Researcher: The target is the spliceosomal protein DIB1 from Dikarya: MSYFLPHLPSGWHVDEAIKSEEDRVVVLRFGHDWDSQCMMMDETLYSVAEKVQNFAVIYLVDITEVPDFNKMYELYDPCTVMFFYRNKHIMIDLGTGNNNKI

The starting nanobody, numbered sequentially along its chain, is: QVQLVQSGGGLVQAGGSLRLSCAASVRLSDILIMGWYRQAPGKQRELVADIGSGGSTYYADSGKGRFTISRDNAKNTVYLQMNRLKPEDTAVYYCHALPLRGDEPEAWGQGTQVTVSS

Co-folded model of the target and the binder:
């Protein structure tokens, strides 16, 4: 559930989370807690968070409160999940043409 | 689970200073981000200041230039020095920590009242 996953309230906080994690994938859900697509995604993310804790850490980011990344990563969809490892954005090929995100 | 114990706060006249303290039950190196939020009556809780595990700091506009966040790793304690206090700073101040381990929940302190009289 989205209220159990930590929120990052600014671009500074997002940067701290990404740069401080040396060994795990940083998973960022960009969107809004009240959005129905984000709610469905957040439930999935919450259900796997403990299971993947040795490999990934999951944070939520509100795209209105934290607009810093919207243009750069084309965060125009209601719900976007991005992956970062060792300060690098990881591209995900799901066959959709949106390799930067899911 | 991370536990946070706050101290400091109280009543002070406008223009005065207070220092808030927050002791963590774990080493500060196990905390990604630690700092303070505040909540005035009838308002939503708002971020005041945060300090990261590497020592970089973040300040919300409301206290920028008047508030300084710092830490003492030996005491597992973070401090908020609040100078030139205004009546608008009156609120309950909550210490907050985001653990470095993603499987641990965020932690909140018990809250401390800061009242700034005119």
């Amino acid at each position: 559930m989205s209220y159990f996953l930590p929120h990052l309230p600014s671009g500074w906080h997002v940067d701290e989370a990404i740069k401080s994690e040396e060994d795990r994938v940083v998973v960022l859900r960009f969107g809004h807690d009240w959005d129905s697509q984000c709610m469905m995604m957040d439930e999935t993310l919450y259900s796997v968070a403990e299971k993947v804790q040795n490999f990934a850490v999951i944070y939520l980011v509100d795209i209105t409160e934290v607009p810093d990344f919207n243009k750069m990563y084309e965060l125009y969809d209601p719900c976007t999940v991005m992956f970062f490892y060792r300060n690098k954005h990881i591209m995900i090929d799901l066959g959709t043409g949106n390799n930067n995100k899911i | 689970q991370v536990q946070l114990v706050q101290s400091g706060g109280g009543l002070v006249q406008a223009g005065g200073s207070l220092r808030l303290s927050c002791a963590a039950s774990v080493r500060l190196s196990d905390i990604l981000i630690m700092g303070w939020y505040r909540q005035a009556p009838g308002k939503q809780r708002e971020l005041v200041a945060d300090i990261g595990s590497g020592g970089s700091t973040y300040y919300a506009d409301s206290g920028k230039g008047r508030f300084t966040i710092s830490r003492d790793n030996a005491k597992n304690t973070v401090y908020l020095q609040m100078n030139r206090l205004k009546p608008e700073d009156t609120a309950v101040y909550y210490c907050h920590a985001l653990p470095l381990r993603g499987d641990e929940p965020e932690a909140w302190g018990q809250g401390t009242q800061v009242t700034v009289s005119s």

Nothing here has been made or tested, so every structure and binding effect is a prediction.

Does E104L, in the binder's CDR3, leave the target bound more firmly than the starting design does?

Modeller: No, just as firmly, by prediction. Neither glutamate nor leucine keeps a steady hold on the target, which probably explains why losing the charge matters so little. The starting design remains the incumbent.

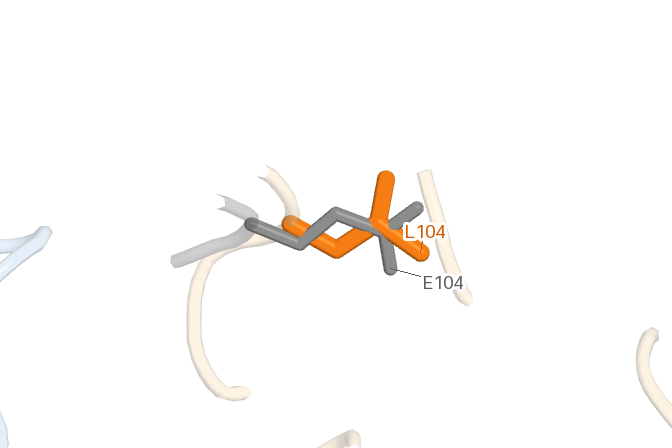
E104L, with no target residue close enough to draw; close-ups show the old side chain in gray, the new in orange and target residues in blue. Only one of the repeated predictions is pictured each time, with dashes for its possible hydrogen bonds; the text follows the consensus of the predictions, so the two can differ.

Researcher: Does D50L, in CDR2, undermine the incumbent's binding?

Modeller: Yes, predicted binding suffers badly. D50 rests against the target's W12 and hydrogen-bonds to its H13, whereas the mutant cannot be placed reliably. Leucine's side chain cannot accept that bond, so this spot probably needs a polar partner.

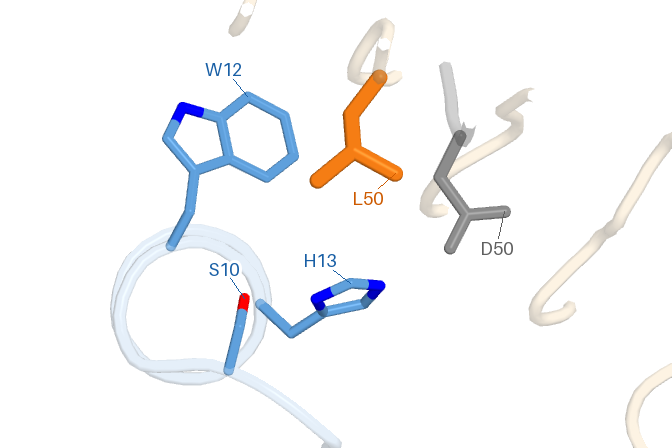
D50L beside the target's S10, W12 and H13.

Researcher: Is the G52Q mutant, also in CDR2, a stronger or weaker binder?

Modeller: Far weaker, as modelled. G52 only grazes the target's W12 and E16, and with glutamine no dependable binding arrangement emerges. There may be no room for so long a side chain.

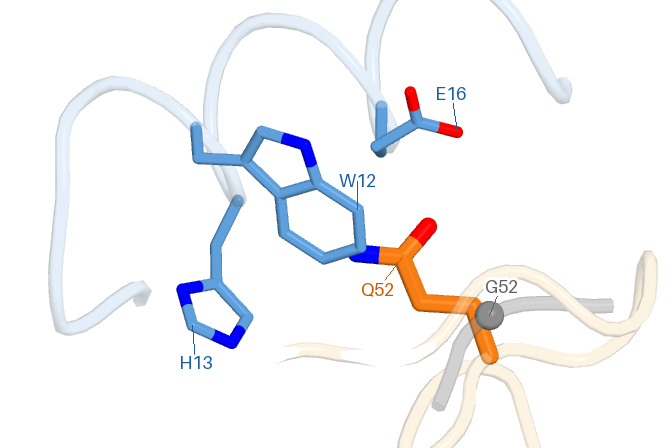
G52Q beside the target's W12, H13 and E16.

Researcher: P105L in CDR3: good idea or bad for binding?

Modeller: Good; predicted affinity rises. Proline makes no lasting contact, but leucine reaches the target's L5 and P6, although the binder's L98 lets go of the target's Y59. Covering that nonpolar patch plausibly outweighs the loss. This mutant becomes the incumbent.

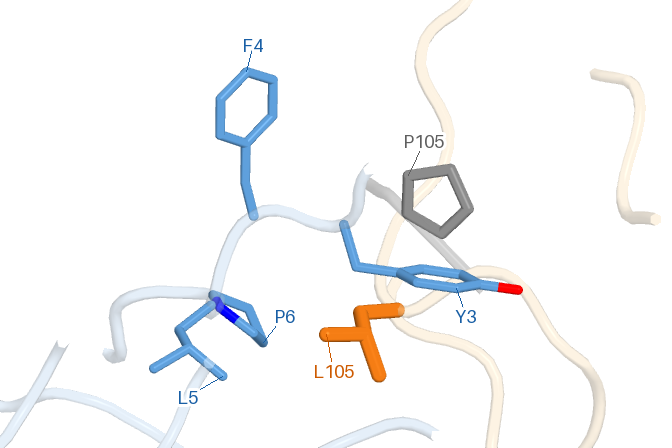
P105L beside the target's Y3, F4, L5 and P6.

Researcher: Do S53L and Y58L together, both in CDR2, hold the target more firmly?

Modeller: No, less firmly in the prediction. Position 53 stays marginal, brushing the target's S20 and now E16. Y58 lies across the target's S10, W12 and H13, while leucine keeps only W12. The binder's S56 also bonds to the target's E16 rather than W12, and L105 loses its contacts. I suspect the missing ring, but the pair cannot separate the causes.

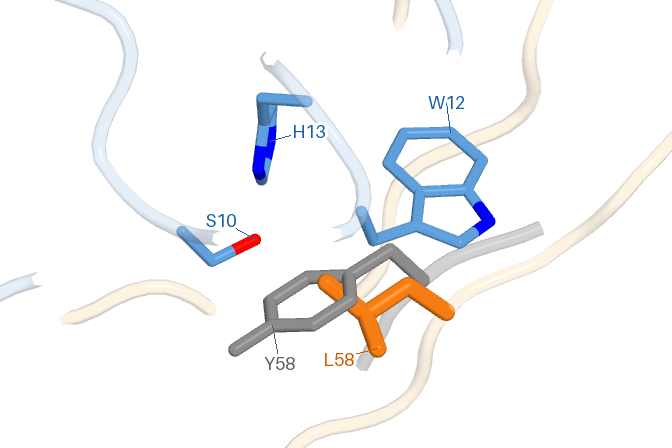
Y58L beside the target's S10, W12 and H13.

Researcher: Does L32I, in CDR1, undercut the incumbent?

Modeller: No, it is predicted to keep pace. Contact shifts from the target's A17 to S20 on the same helix, apparently an even trade between similar hydrophobic residues. L32 stays.

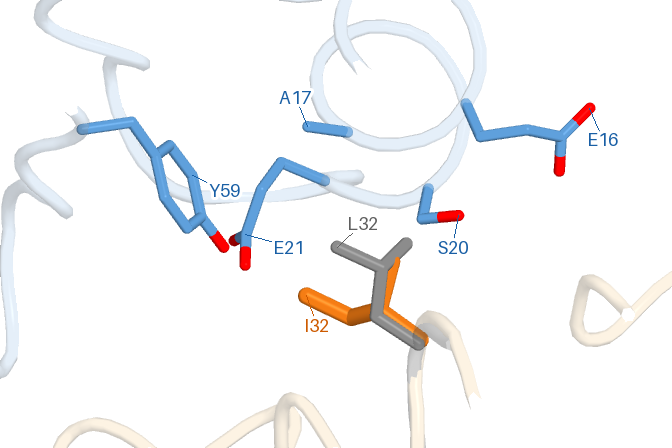
L32I beside the target's A17, S20 and E21.

Researcher: Is Y58I stronger or weaker?

Modeller: Weaker, as computed. Isoleucine retains the target's W12 and H13 but misses S10. The binder's S56 again favors E16 over W12, and L105 leaves the target's L5, though L98 regains Y59. A compact branched chain seems a poor substitute for a broad ring.

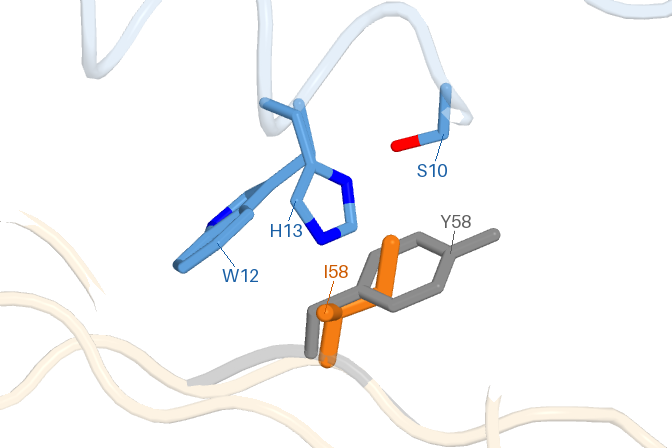
Y58I beside the target's S10, W12 and H13.

Researcher: And Y58R, good or bad?

Modeller: Bad; predicted binding drops sharply, and no trustworthy placement remains. A flexible, charged chain presumably cannot replace tyrosine's fit against the target's W12 and H13.

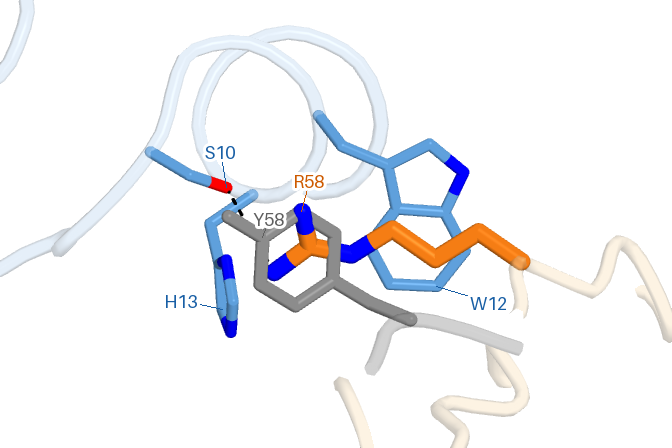
Y58R beside the target's S10, W12 and H13.

Researcher: Does D103T, in CDR3, tighten the hold?

Modeller: No, the expected hold is about the same. Threonine settles against the target's Q53, which aspartate only skims, but the closer contact brings no evident gain. D103 stays.

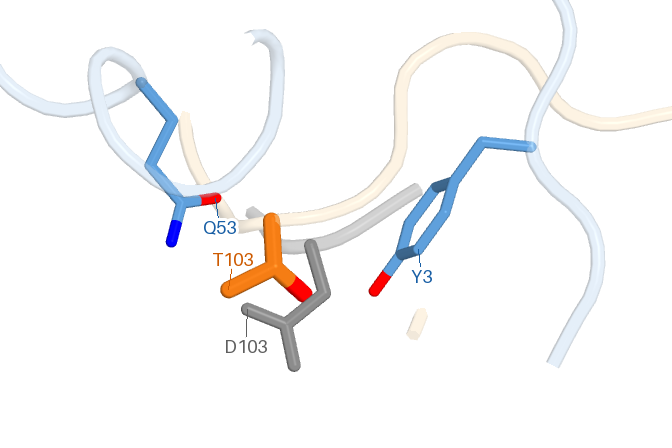
D103T beside the target's Y3 and Q53.

Researcher: Do T57S in CDR2 and E104D in CDR3 together undermine binding?

Modeller: No, the modelled mutant keeps level. Either residue at 57 just grazes the target's W12, and neither acid at 104 engages steadily. L105 slips off the target's L5 without apparent cost. These conservative changes look peripheral, and neither is kept.

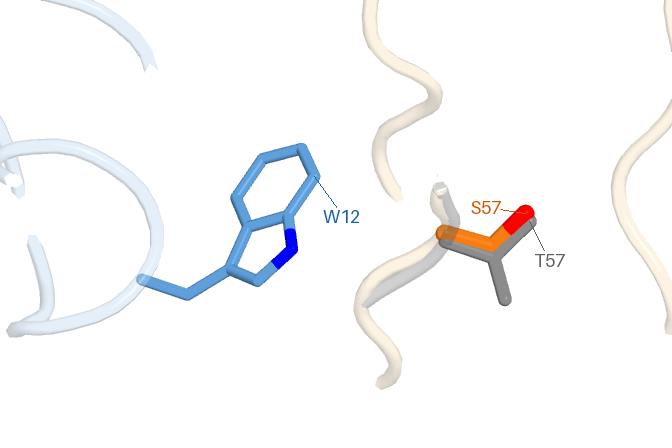
T57S beside the target's W12.

Researcher: Is L100R, in CDR3, stronger or weaker than the incumbent?

Modeller: Weaker, by prediction. The backbone hydrogen bond to the target's R24 survives, arginine adds one to the backbone of S20, and the binder's D103 closes on Q53. However, L105 loses the target's L5 and P6. That loss, or a positive charge near R24, may outweigh the gains.

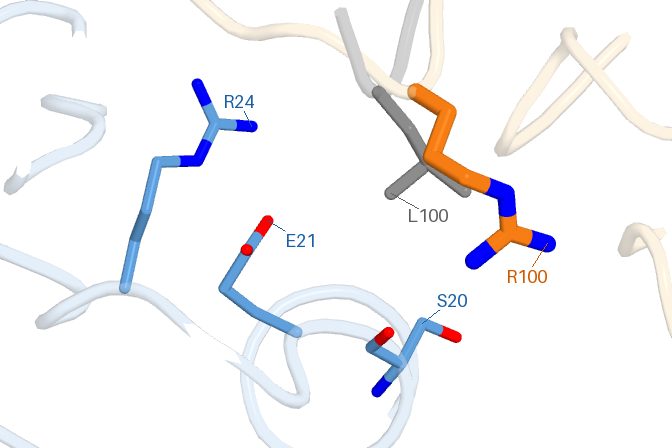
L100R beside the target's S20, E21 and R24.

Researcher: Is Y58M a good or bad idea?

Modeller: Bad; computed binding falls. Methionine keeps the target's W12 but gives up S10 and H13. Every replacement so far suggests that this site wants tyrosine's shape, and that hydrophobicity alone is insufficient.

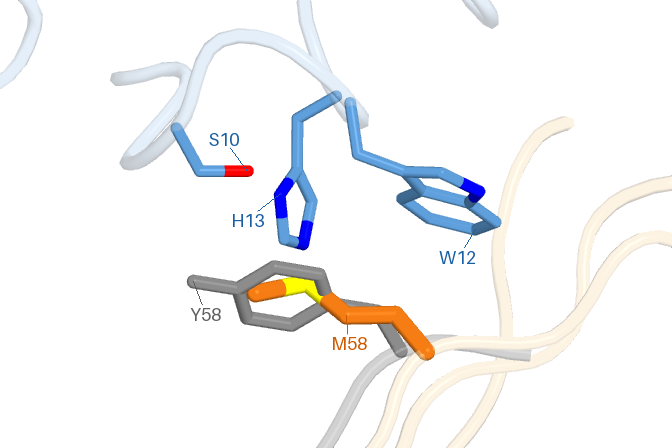
Y58M beside the target's S10, W12 and H13.

Researcher: Does S53T bind the target more firmly?

Modeller: No, about as firmly in the model. Both residues only brush the target's S20, so the extra methyl group seems to have little to do. S53 stays.

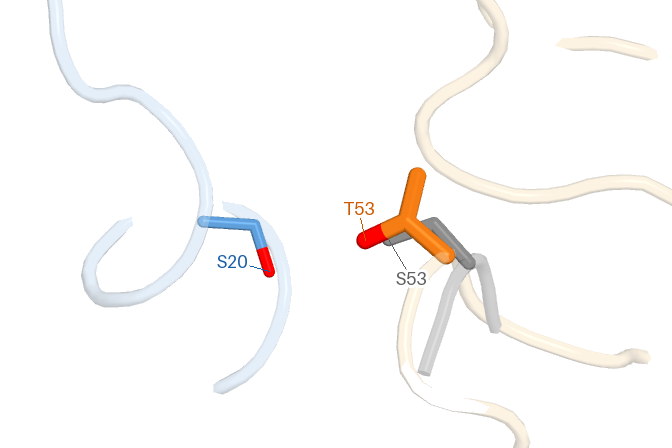
S53T beside the target's S20.

Researcher: Does E106V, in CDR3, undermine the incumbent?

Modeller: Yes, it is expected to. Glutamate leans on the target's P6, which the shorter valine hardly reaches, and neighboring L105 loses L5 and P6. The binder's L98 and D103 pick up the target's Y59 and Q53 respectively, apparently without compensating. Reach may matter more than greasiness here.

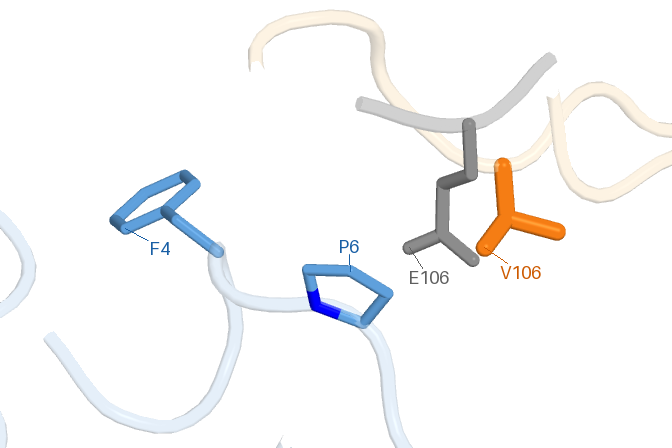
E106V beside the target's F4 and P6.

Researcher: Is the mutant with both P99L and D103S, in CDR3, stronger or weaker?

Modeller: Stronger, as predicted, and it becomes the incumbent. Position 99 has no steady contact either way, while 103 goes from skimming the target's Q53 to skimming E50. Elsewhere, L98 regains the target's Y59 and R101 settles against its R24, though L105 leaves L5. The loop may seat better without the proline, or without an acid near E50, but neither change can be credited alone.

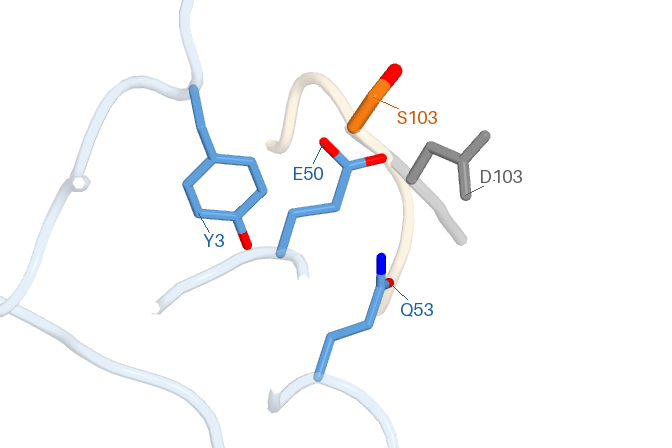
D103S beside the target's Y3, E50 and Q53.

Researcher: L100F: good idea or bad?

Modeller: Good; modelled affinity rises, and this is the new incumbent. Phenylalanine preserves the backbone bond to the target's R24 and adds contact with S20, while the binder's R101 gains a hydrogen bond to N54. A large, uncharged ring seems to fill this space better than leucine.

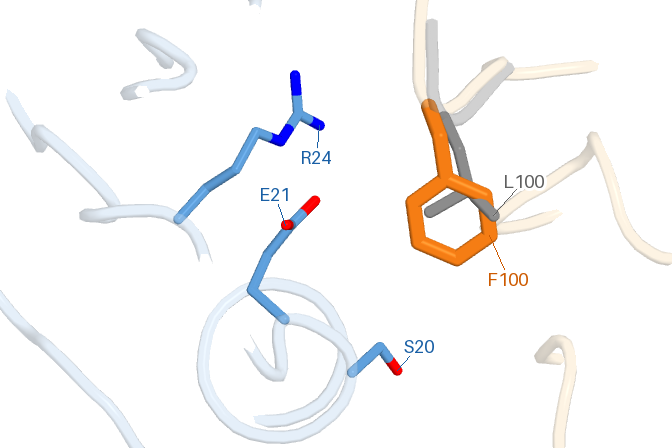
L100F beside the target's S20, E21 and R24.

Researcher: Do L32E in CDR1 and S56T in CDR2 together give a firmer hold?

Modeller: No, the predicted hold is far weaker. E32 trades leucine's contact with the target's A17 for a hydrogen bond to S20, and sits near the negatively charged E21. T56 keeps serine's bond to the target's E16 but loses both the bond and the packing with W12. R101 parts from the target's R24 and Q53, although S103 gains E50 and L105 regains L5. Charge repulsion and the loosened grip on W12 are both plausible causes.

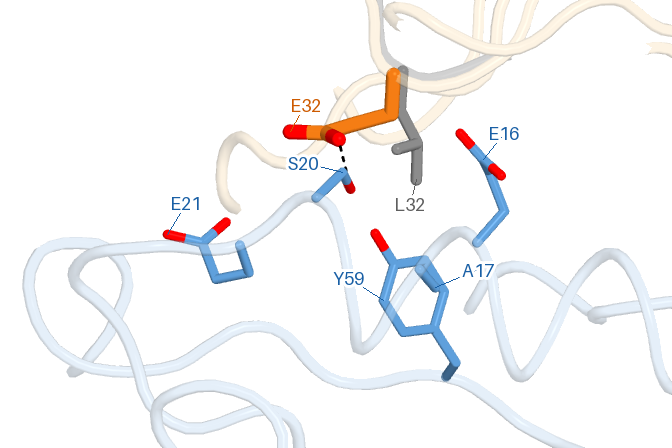
L32E beside the target's A17, S20 and E21.

Researcher: Which design is best overall?

Modeller: The one carrying P99L, L100F, D103S and P105L, which has a confidently modelled interface and is predicted to bind far better than the start: QVQLVQSGGGLVQAGGSLRLSCAASVRLSDILIMGWYRQAPGKQRELVADIGSGGSTYYADSGKGRFTISRDNAKNTVYLQMNRLKPEDTAVYYCHALLFRGSELEAWGQGTQVTVSS

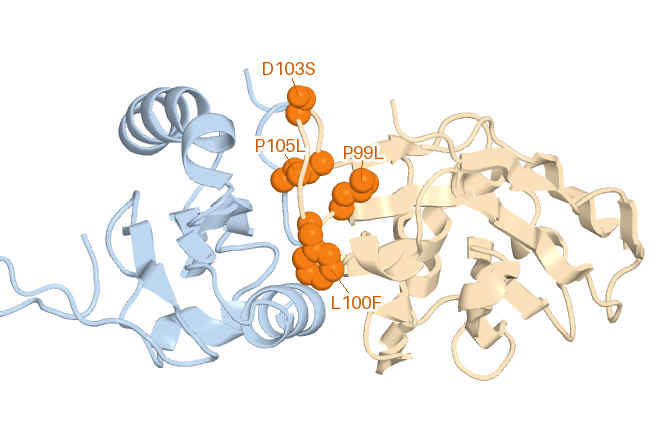
The final complex, with the target pale blue, the binder pale orange and side chains that differ from the start as orange spheres.

Researcher: What does this target want from a binder?

Modeller: The predictions favor a close fit around the target's W12 and H13. The binder supplies it with hydrophobic I33, hydrogen-bonding D50 and S56, tiny G52 and aromatic Y58, while leucine or isoleucine at 32 lies further along that helix.

In CDR3, they favor nonpolar L98 and L105 and the long E106 around the target's P6, and phenylalanine at 100 beside its S20. The backbones of F100 and G102 bond to the target's R24 and Q53 respectively, and R101 bonds to Q53 and N54 despite lying near R24's like charge. Leucine at 99 and serine at 103 are supported only as a pair, and positions 53, 57 and 104 tolerate some change.

They argue against leucine at 50, glutamine at 52, losing the ring at 58, arginine at 100, valine at 106, and glutamate at 32 combined with threonine at 56.